The target was the DUF309 domain-containing protein from Megalodesulfovibrio gigas.

Target sequence: MLLQAVAAFNARAYWDCHYLLEPLWLADRNPTRDFFKGLIQVAGGLYHVDRNNRAGAVSLLHKGPAYLRPFAPQCQGLDVAACRIQAAAVLEFVQAVPPALPLPALPDTLRPRL

Starting binder sequence: MKYTKKQAKELMKKYPSKNKSSNSKEGQKEIFDRVIEAYANGEISEEQQELIDDYFFGGDDLVDQ

In silico complex, binder last:
């Protein structure tokens, strides 16, 4: 489940990534529940970027990394510190686009990798 | 607490999947995409779009009613 979600994320299939993570999140009764929630929200934020939804992108790319913070630098084999840095870079890119303009395609160099 | 899962579901009934079961991954994606489009077209508010985000990606911001 987690490895498949990582593969989907790295393939830019963010809806699939969130769908694969959701059972892990819902089943987890421990503090690691927020690790899955944070990953889901980063993926959801990137989905919004690709769907030209500035408001959704800003909201989830802010919230997701905040949920991941306690799990930095590394959790369950994932580089959480890098994920948070990369998500913050995308948020900065989105916020630099004037609100009256549609979001441009996210440059390949800004696409987060897990 | 501001929103419930019931309120999210009621909003989504206005934007049903046309081609897939509403419970399938593809059907839920279509519903979500239609809500995003409705927001962009001014049919729903930012608060309503955030309600749907919380339903799909937030979970903890919604309560069962």

All structures here were computed, and every outcome was judged from the predicted interface rather than measured.

In step 1, the binder mutations K29Q, F32E, I36E and Q49D were predicted to impair binding severely. F32 had rested against target W15, Y47 and H48, whereas E32 reached only W15. E36 gained a hydrogen bond to target N53 but left R51. Carboxylates were probably poor substitutes for this nonpolar packing.

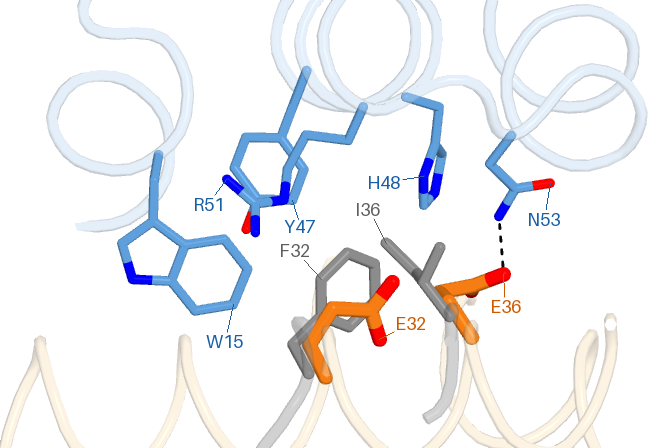
I36E and F32E, with old side chains gray and new ones orange, beside target W15, Y47, H48, R51 and N53 in blue. These views use one predicted model apiece and draw its polar contacts as dashes; the text counts only contacts that most of the models share.

Step 2 applied M12I, K29Q, Q49M and G59K to the starting binder and was predicted to improve binding greatly. Where glycine had only grazed target W25, K59 formed a salt bridge with target E22 and lay against W25 and L26. Binder D60 also gained a hydrogen bond to target W25. Q29 kept the bond to target Y47, M49 stayed peripheral and I12 made no lasting contact. The loop's new grip was the likeliest cause, though no mutation was tested alone. This became the parent sequence.

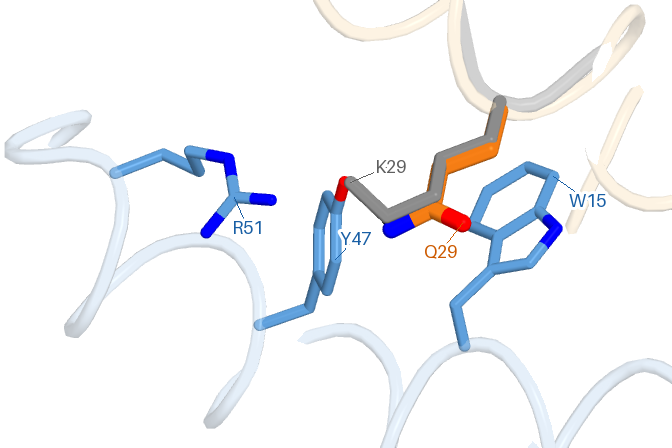
K29Q beside target W15, Y47 and R51.

Step 3 combined Y39F, G58H, K59N and D61S, which were predicted to be damaging. H58 gained hydrogen bonds to target E22 and K37, but N59 turned toward target K63 and Y67, and the salt bridges from binder positions 59 and 61 vanished. Those charge pairs may have mattered more than the new contacts.

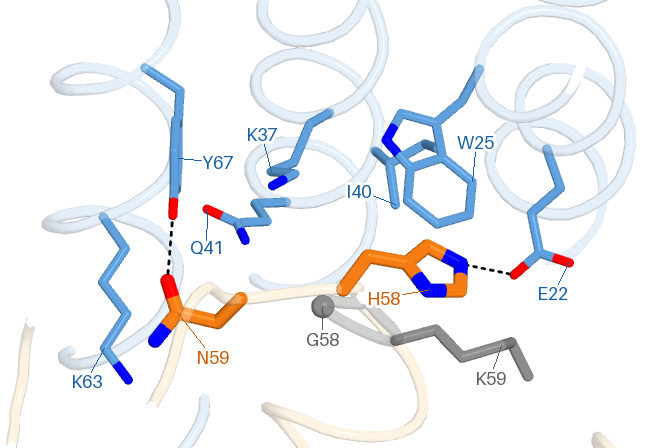
G58H and K59N with target E22, W25, K37, K63 and Y67.

For step 4, K25Y, F32V, D54E and D60N were predicted to be highly damaging. Y25 lost the salt bridge to target D16, and N60 lost those to target R33 and K37. The smaller V32 fell short of target Y47 and H48, so both charge pairing and packing diminished.

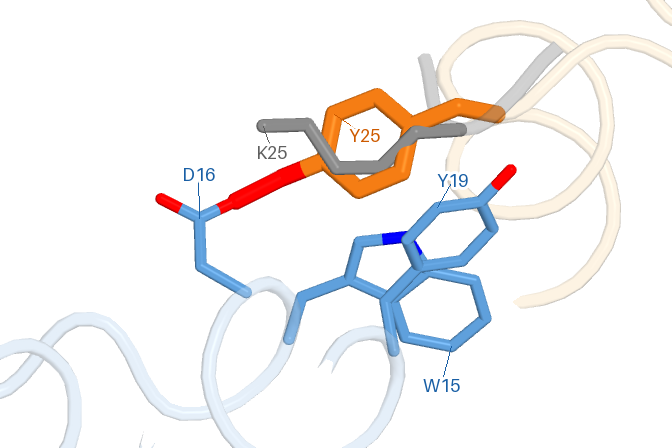
K25Y against target W15, D16 and Y19.

Y39W, F56W, F57M and D61Q, in step 5, were predicted to impair binding sharply. F57 had nestled among target W15, H18, I40, G44 and L60, with binder F56 alongside. Reshaping this pair may have spoiled the fit, but the variant could not be placed reliably.

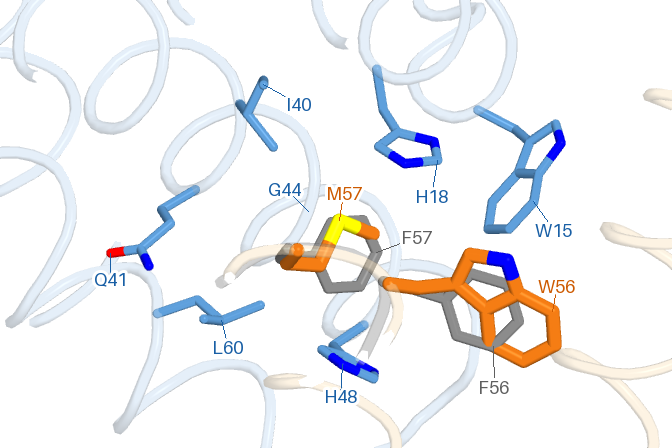
F57M and F56W near target W15, H18, I40 and L60.

Step 6 introduced Q28L, M49I, F56H and D61E, with a large predicted loss of binding. H56 still touched target W15 but lost the backbone hydrogen bond to H18, while binder D60 lost its bond to target W25. E61 preserved the salt bridge to target K37. The more polar ring at 56 was one plausible cause.

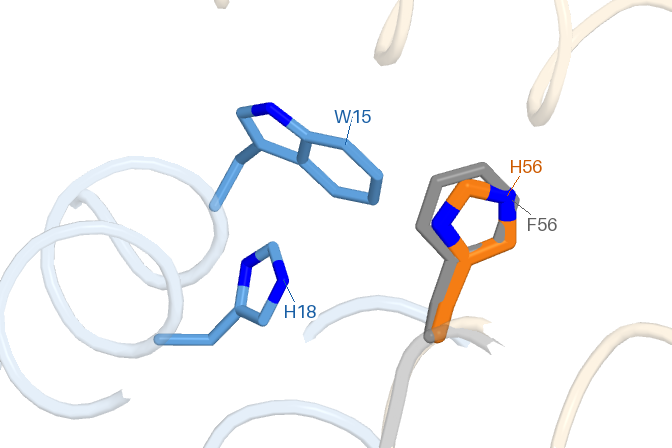
F56H beside target W15 and H18.

In step 7, Q28F, D53H, D54P and K59I were predicted to be very damaging. The model gave no dependable arrangement of the complex. The mutations replaced the partners of target H48, K63 and E22, and proline may also have distorted the binder's third helix.

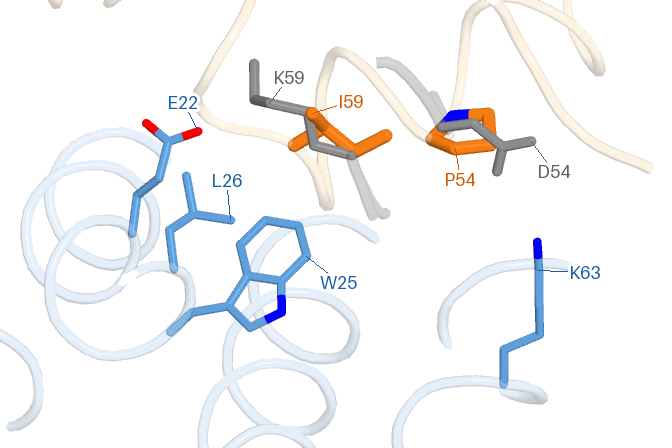
K59I and D54P, overlaid on the parent's pose, with target E22, W25, L26 and K63.

Step 8 brought K25M, M49N, K59M and D60Y, predicted to impair binding heavily. M25 retained lysine's packing and backbone hydrogen bond but could not pair with target D16. The binder loop also lost its bridges to target E22, R33 and K37, suggesting that bulk could not stand in for charge.

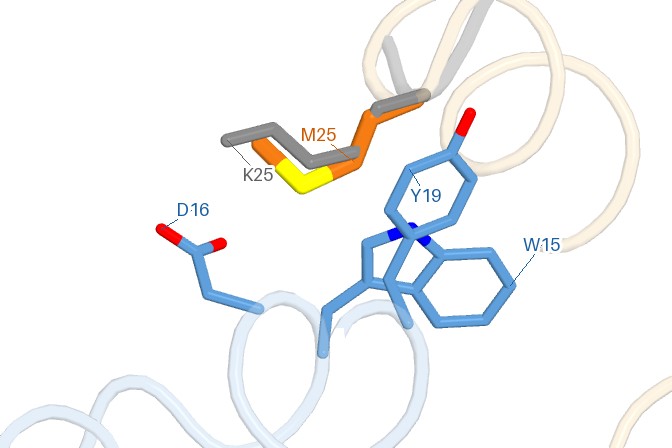
K25M with target W15, D16 and Y19.

D33A, Y39V and F57Y followed in step 9 and were predicted to be strongly damaging. A33 gave up the hydrogen bond to target Y47 and the salt bridge to R51, while V39 withdrew from target N53 and A55. Y57 kept phenylalanine's contacts, so the clearest losses lay with the shortened side chains.

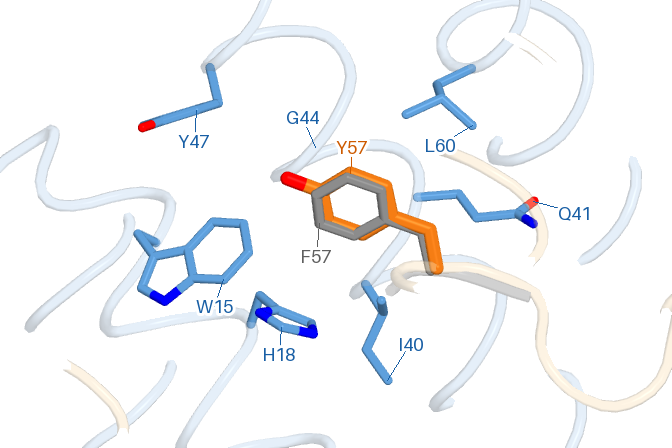
F57Y among target W15, H18, I40, G44 and L60.

Step 10 tested S22N, F32A, M49Q and K59G, and predicted binding fell steeply. A32 no longer reached target Y47 or H48, and G59 abandoned target E22, W25 and L26. Trimming side chains at separate parts of the interface probably compounded the harm.

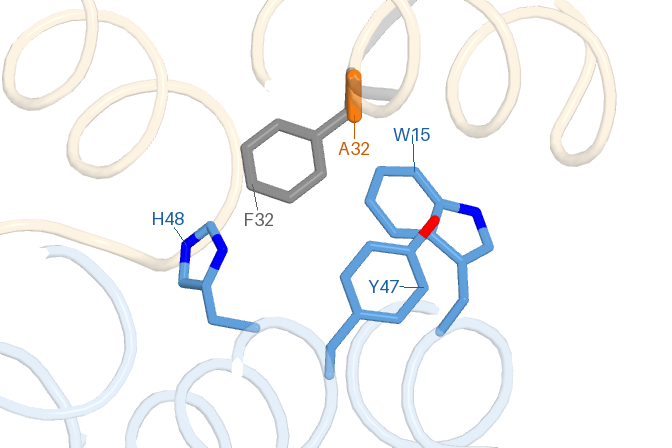
F32A facing target W15, Y47 and H48.

In step 11, F32L, E46Q, M49K and D61N were predicted to impair binding. L32 held target W15 and Y47 but not H48. N61 made a hydrogen bond to target K37 in place of a salt bridge, and binder D54 lost its pairing with target K63. Any of these could have contributed.

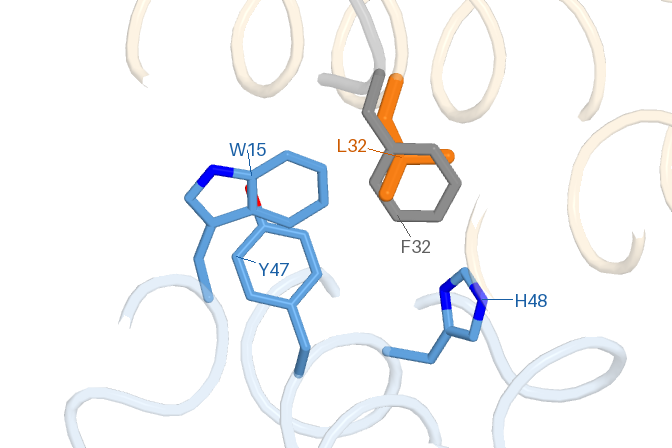
F32L beside target W15, Y47 and H48.

Step 12, with Q29E, F56K, G58L and D61R, was predicted to be severely damaging. Its binding geometry was uncertain. K56 removed a ring that had leaned on target W15, and R61 put a positive charge where aspartate had paired with target K37, possibly causing repulsion.

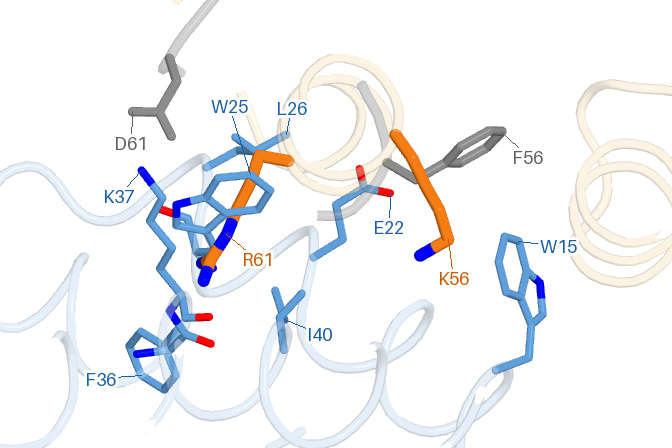
F56K and D61R, overlaid on the parent's pose, near target W15, W25 and K37.

F32M, D33Q and G58F, in step 13, were predicted to impair binding greatly. M32 kept the old packing, but Q33 lost the polar bonds to target Y47 and R51. F58 lodged against target Q41, L60 and K63, perhaps displacing binder D54, whose bridge to that lysine disappeared.

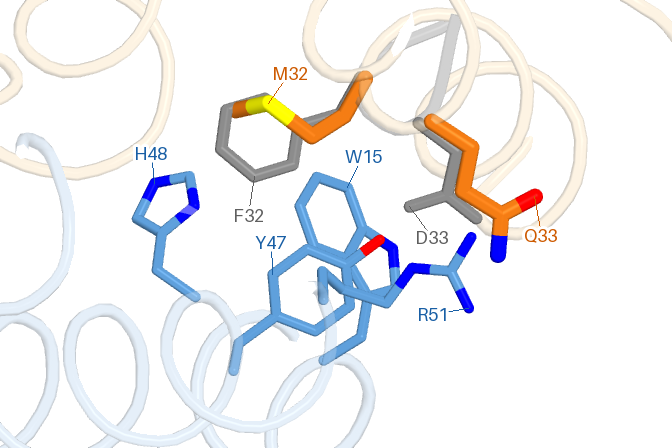
F32M and D33Q with target W15, Y47, H48 and R51.

Step 14 made D33E, F57Y and D61S, predicted to be highly damaging. E33 preserved aspartate's bonds. Y57, however, lost contact with target W15 and the backbone bond to Q41, and S61 let go of target K37. Tyrosine's hydroxyl may suit this largely nonpolar pocket poorly, although the contacts had survived it in step 9.

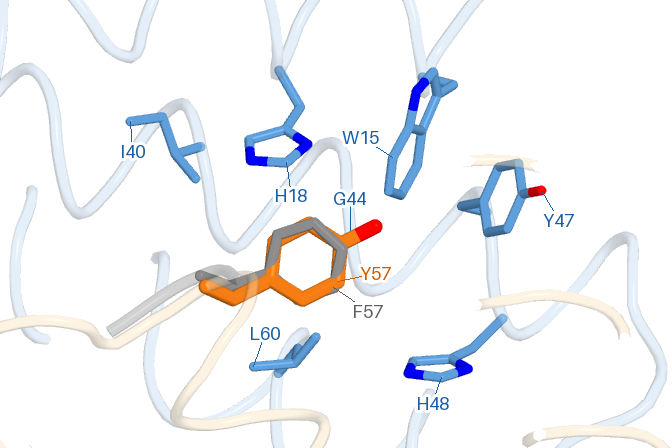
F57Y near target W15, H18, I40, G44 and L60.

In step 15, F32L, D53E and F57I were predicted to impair binding drastically. No trustworthy complex emerged to explain why. Branched isoleucine may have filled the phenylalanine pocket badly, or the longer E53 may have misaligned the hydrogen bond to target H48.

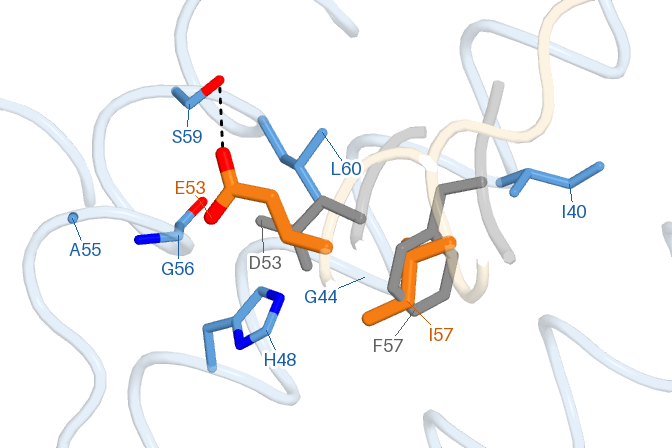
F57I and D53E near target I40, G44, H48 and L60.

Step 16 combined N23H, I36E and K59G, which were predicted to be very damaging. E36 added hydrogen bonds to target H48 and N53 and a salt bridge to R51. These apparently failed to offset the binder loop's release of target E22 and W25, and stripping water from the new carboxylate may have carried its own cost.

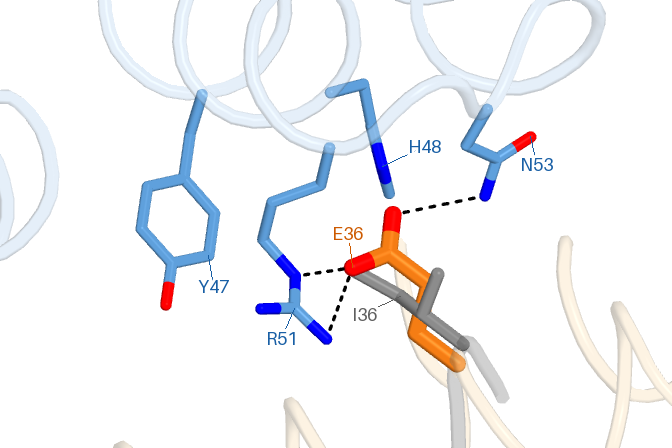
I36E among target Y47, H48, R51 and N53.

Step 17 introduced S21P, F32L and Y39Q, which were predicted to be advantageous. Q39 replaced tyrosine's packing against target N53 and A55 with a hydrogen bond to N53. L32 kept target W15 and Y47, while binder Q28, I36 and E46 settled against target W15, N53 and A55, respectively. P21 made no lasting contact but may have stiffened its loop. The credit could not be divided, and all three mutations entered the parent sequence.

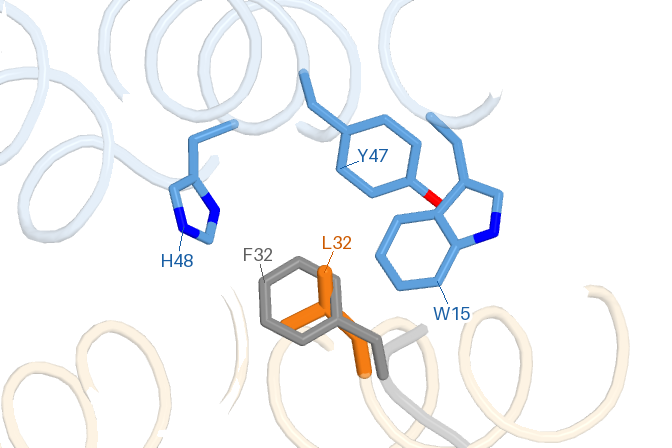
F32L with target W15, Y47 and H48.

In step 18, K25N, F56I and K59F were predicted to be damaging relative to this new parent. N25 and F59 lost the salt bridges to target D16 and E22, and I56 lost the backbone bond to target H18. Once more, the target's acids appeared to prefer positive partners.

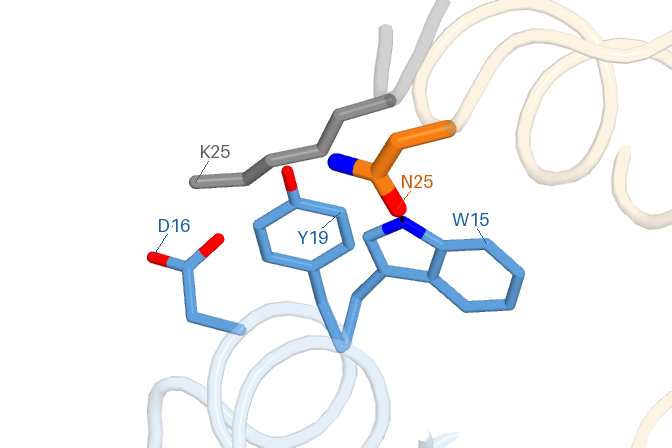
K25N beside target W15, D16 and Y19.

Step 19 tried M49F, D53R, F56W and G58E, predicted to impair binding severely. The variant's placement was too uncertain to yield contacts. M49 and D53 had both sat against target H48, so larger residues may have crowded it and broken its hydrogen bond to the binder.

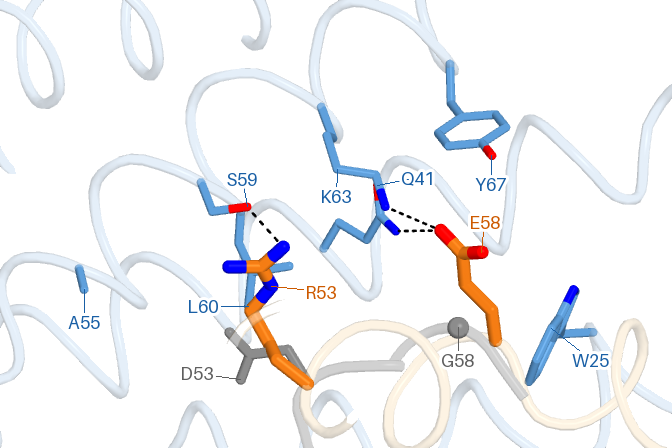
D53R and G58E near target W25, Q41, L60 and K63.

The best design came from step 17 and was predicted to bind far better than the start. It carried M12I, S21P, K29Q, F32L, Y39Q, Q49M and G59K.

Final binder sequence: MKYTKKQAKELIKKYPSKNKPSNSKEGQQEILDRVIEAQANGEISEEQMELIDDYFFGKDDLVDQ

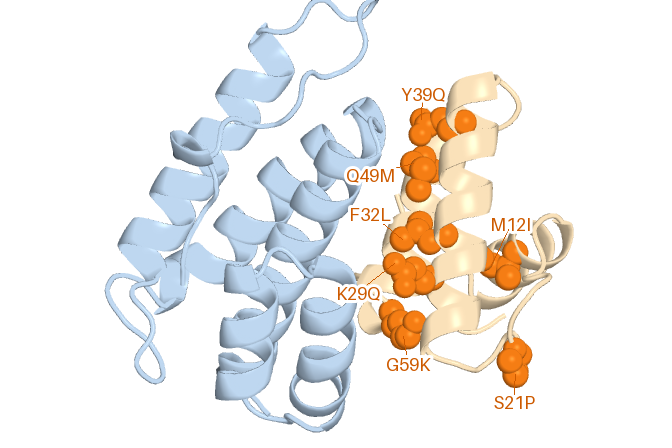
The final complex, with the target pale blue, the binder pale orange and side chains that differ from the start as orange spheres.

Overall, the predictions favored a nonpolar center bordered by matched charges, though mutations always came in groups and each preference remains an inference. At the center, binder F57 filled the pocket of target W15, H18, I40, G44 and L60, and binder F56 leaned on W15. Leucine or phenylalanine at binder position 32 covered target W15 and Y47, with binder I36 against target H48 and R51. Hydrogen bonds ran from binder Q29 and D33 to target Y47, from Q39 to target N53 and from D53 to target H48.

Around this, the predictions favored lysines at binder positions 25 and 59 for target D16 and E22, and acids at 33, 54, 60 and 61 for target R51, K63, R33 and K37. They disfavored variants that neutralized or reversed those charges, replaced F56 or F57, shrank position 32 to valine or alanine, put glutamate at 32 or 36, or enlarged D53. Extra contacts elsewhere did not rescue predicted binding when the loop's salt bridges were lost.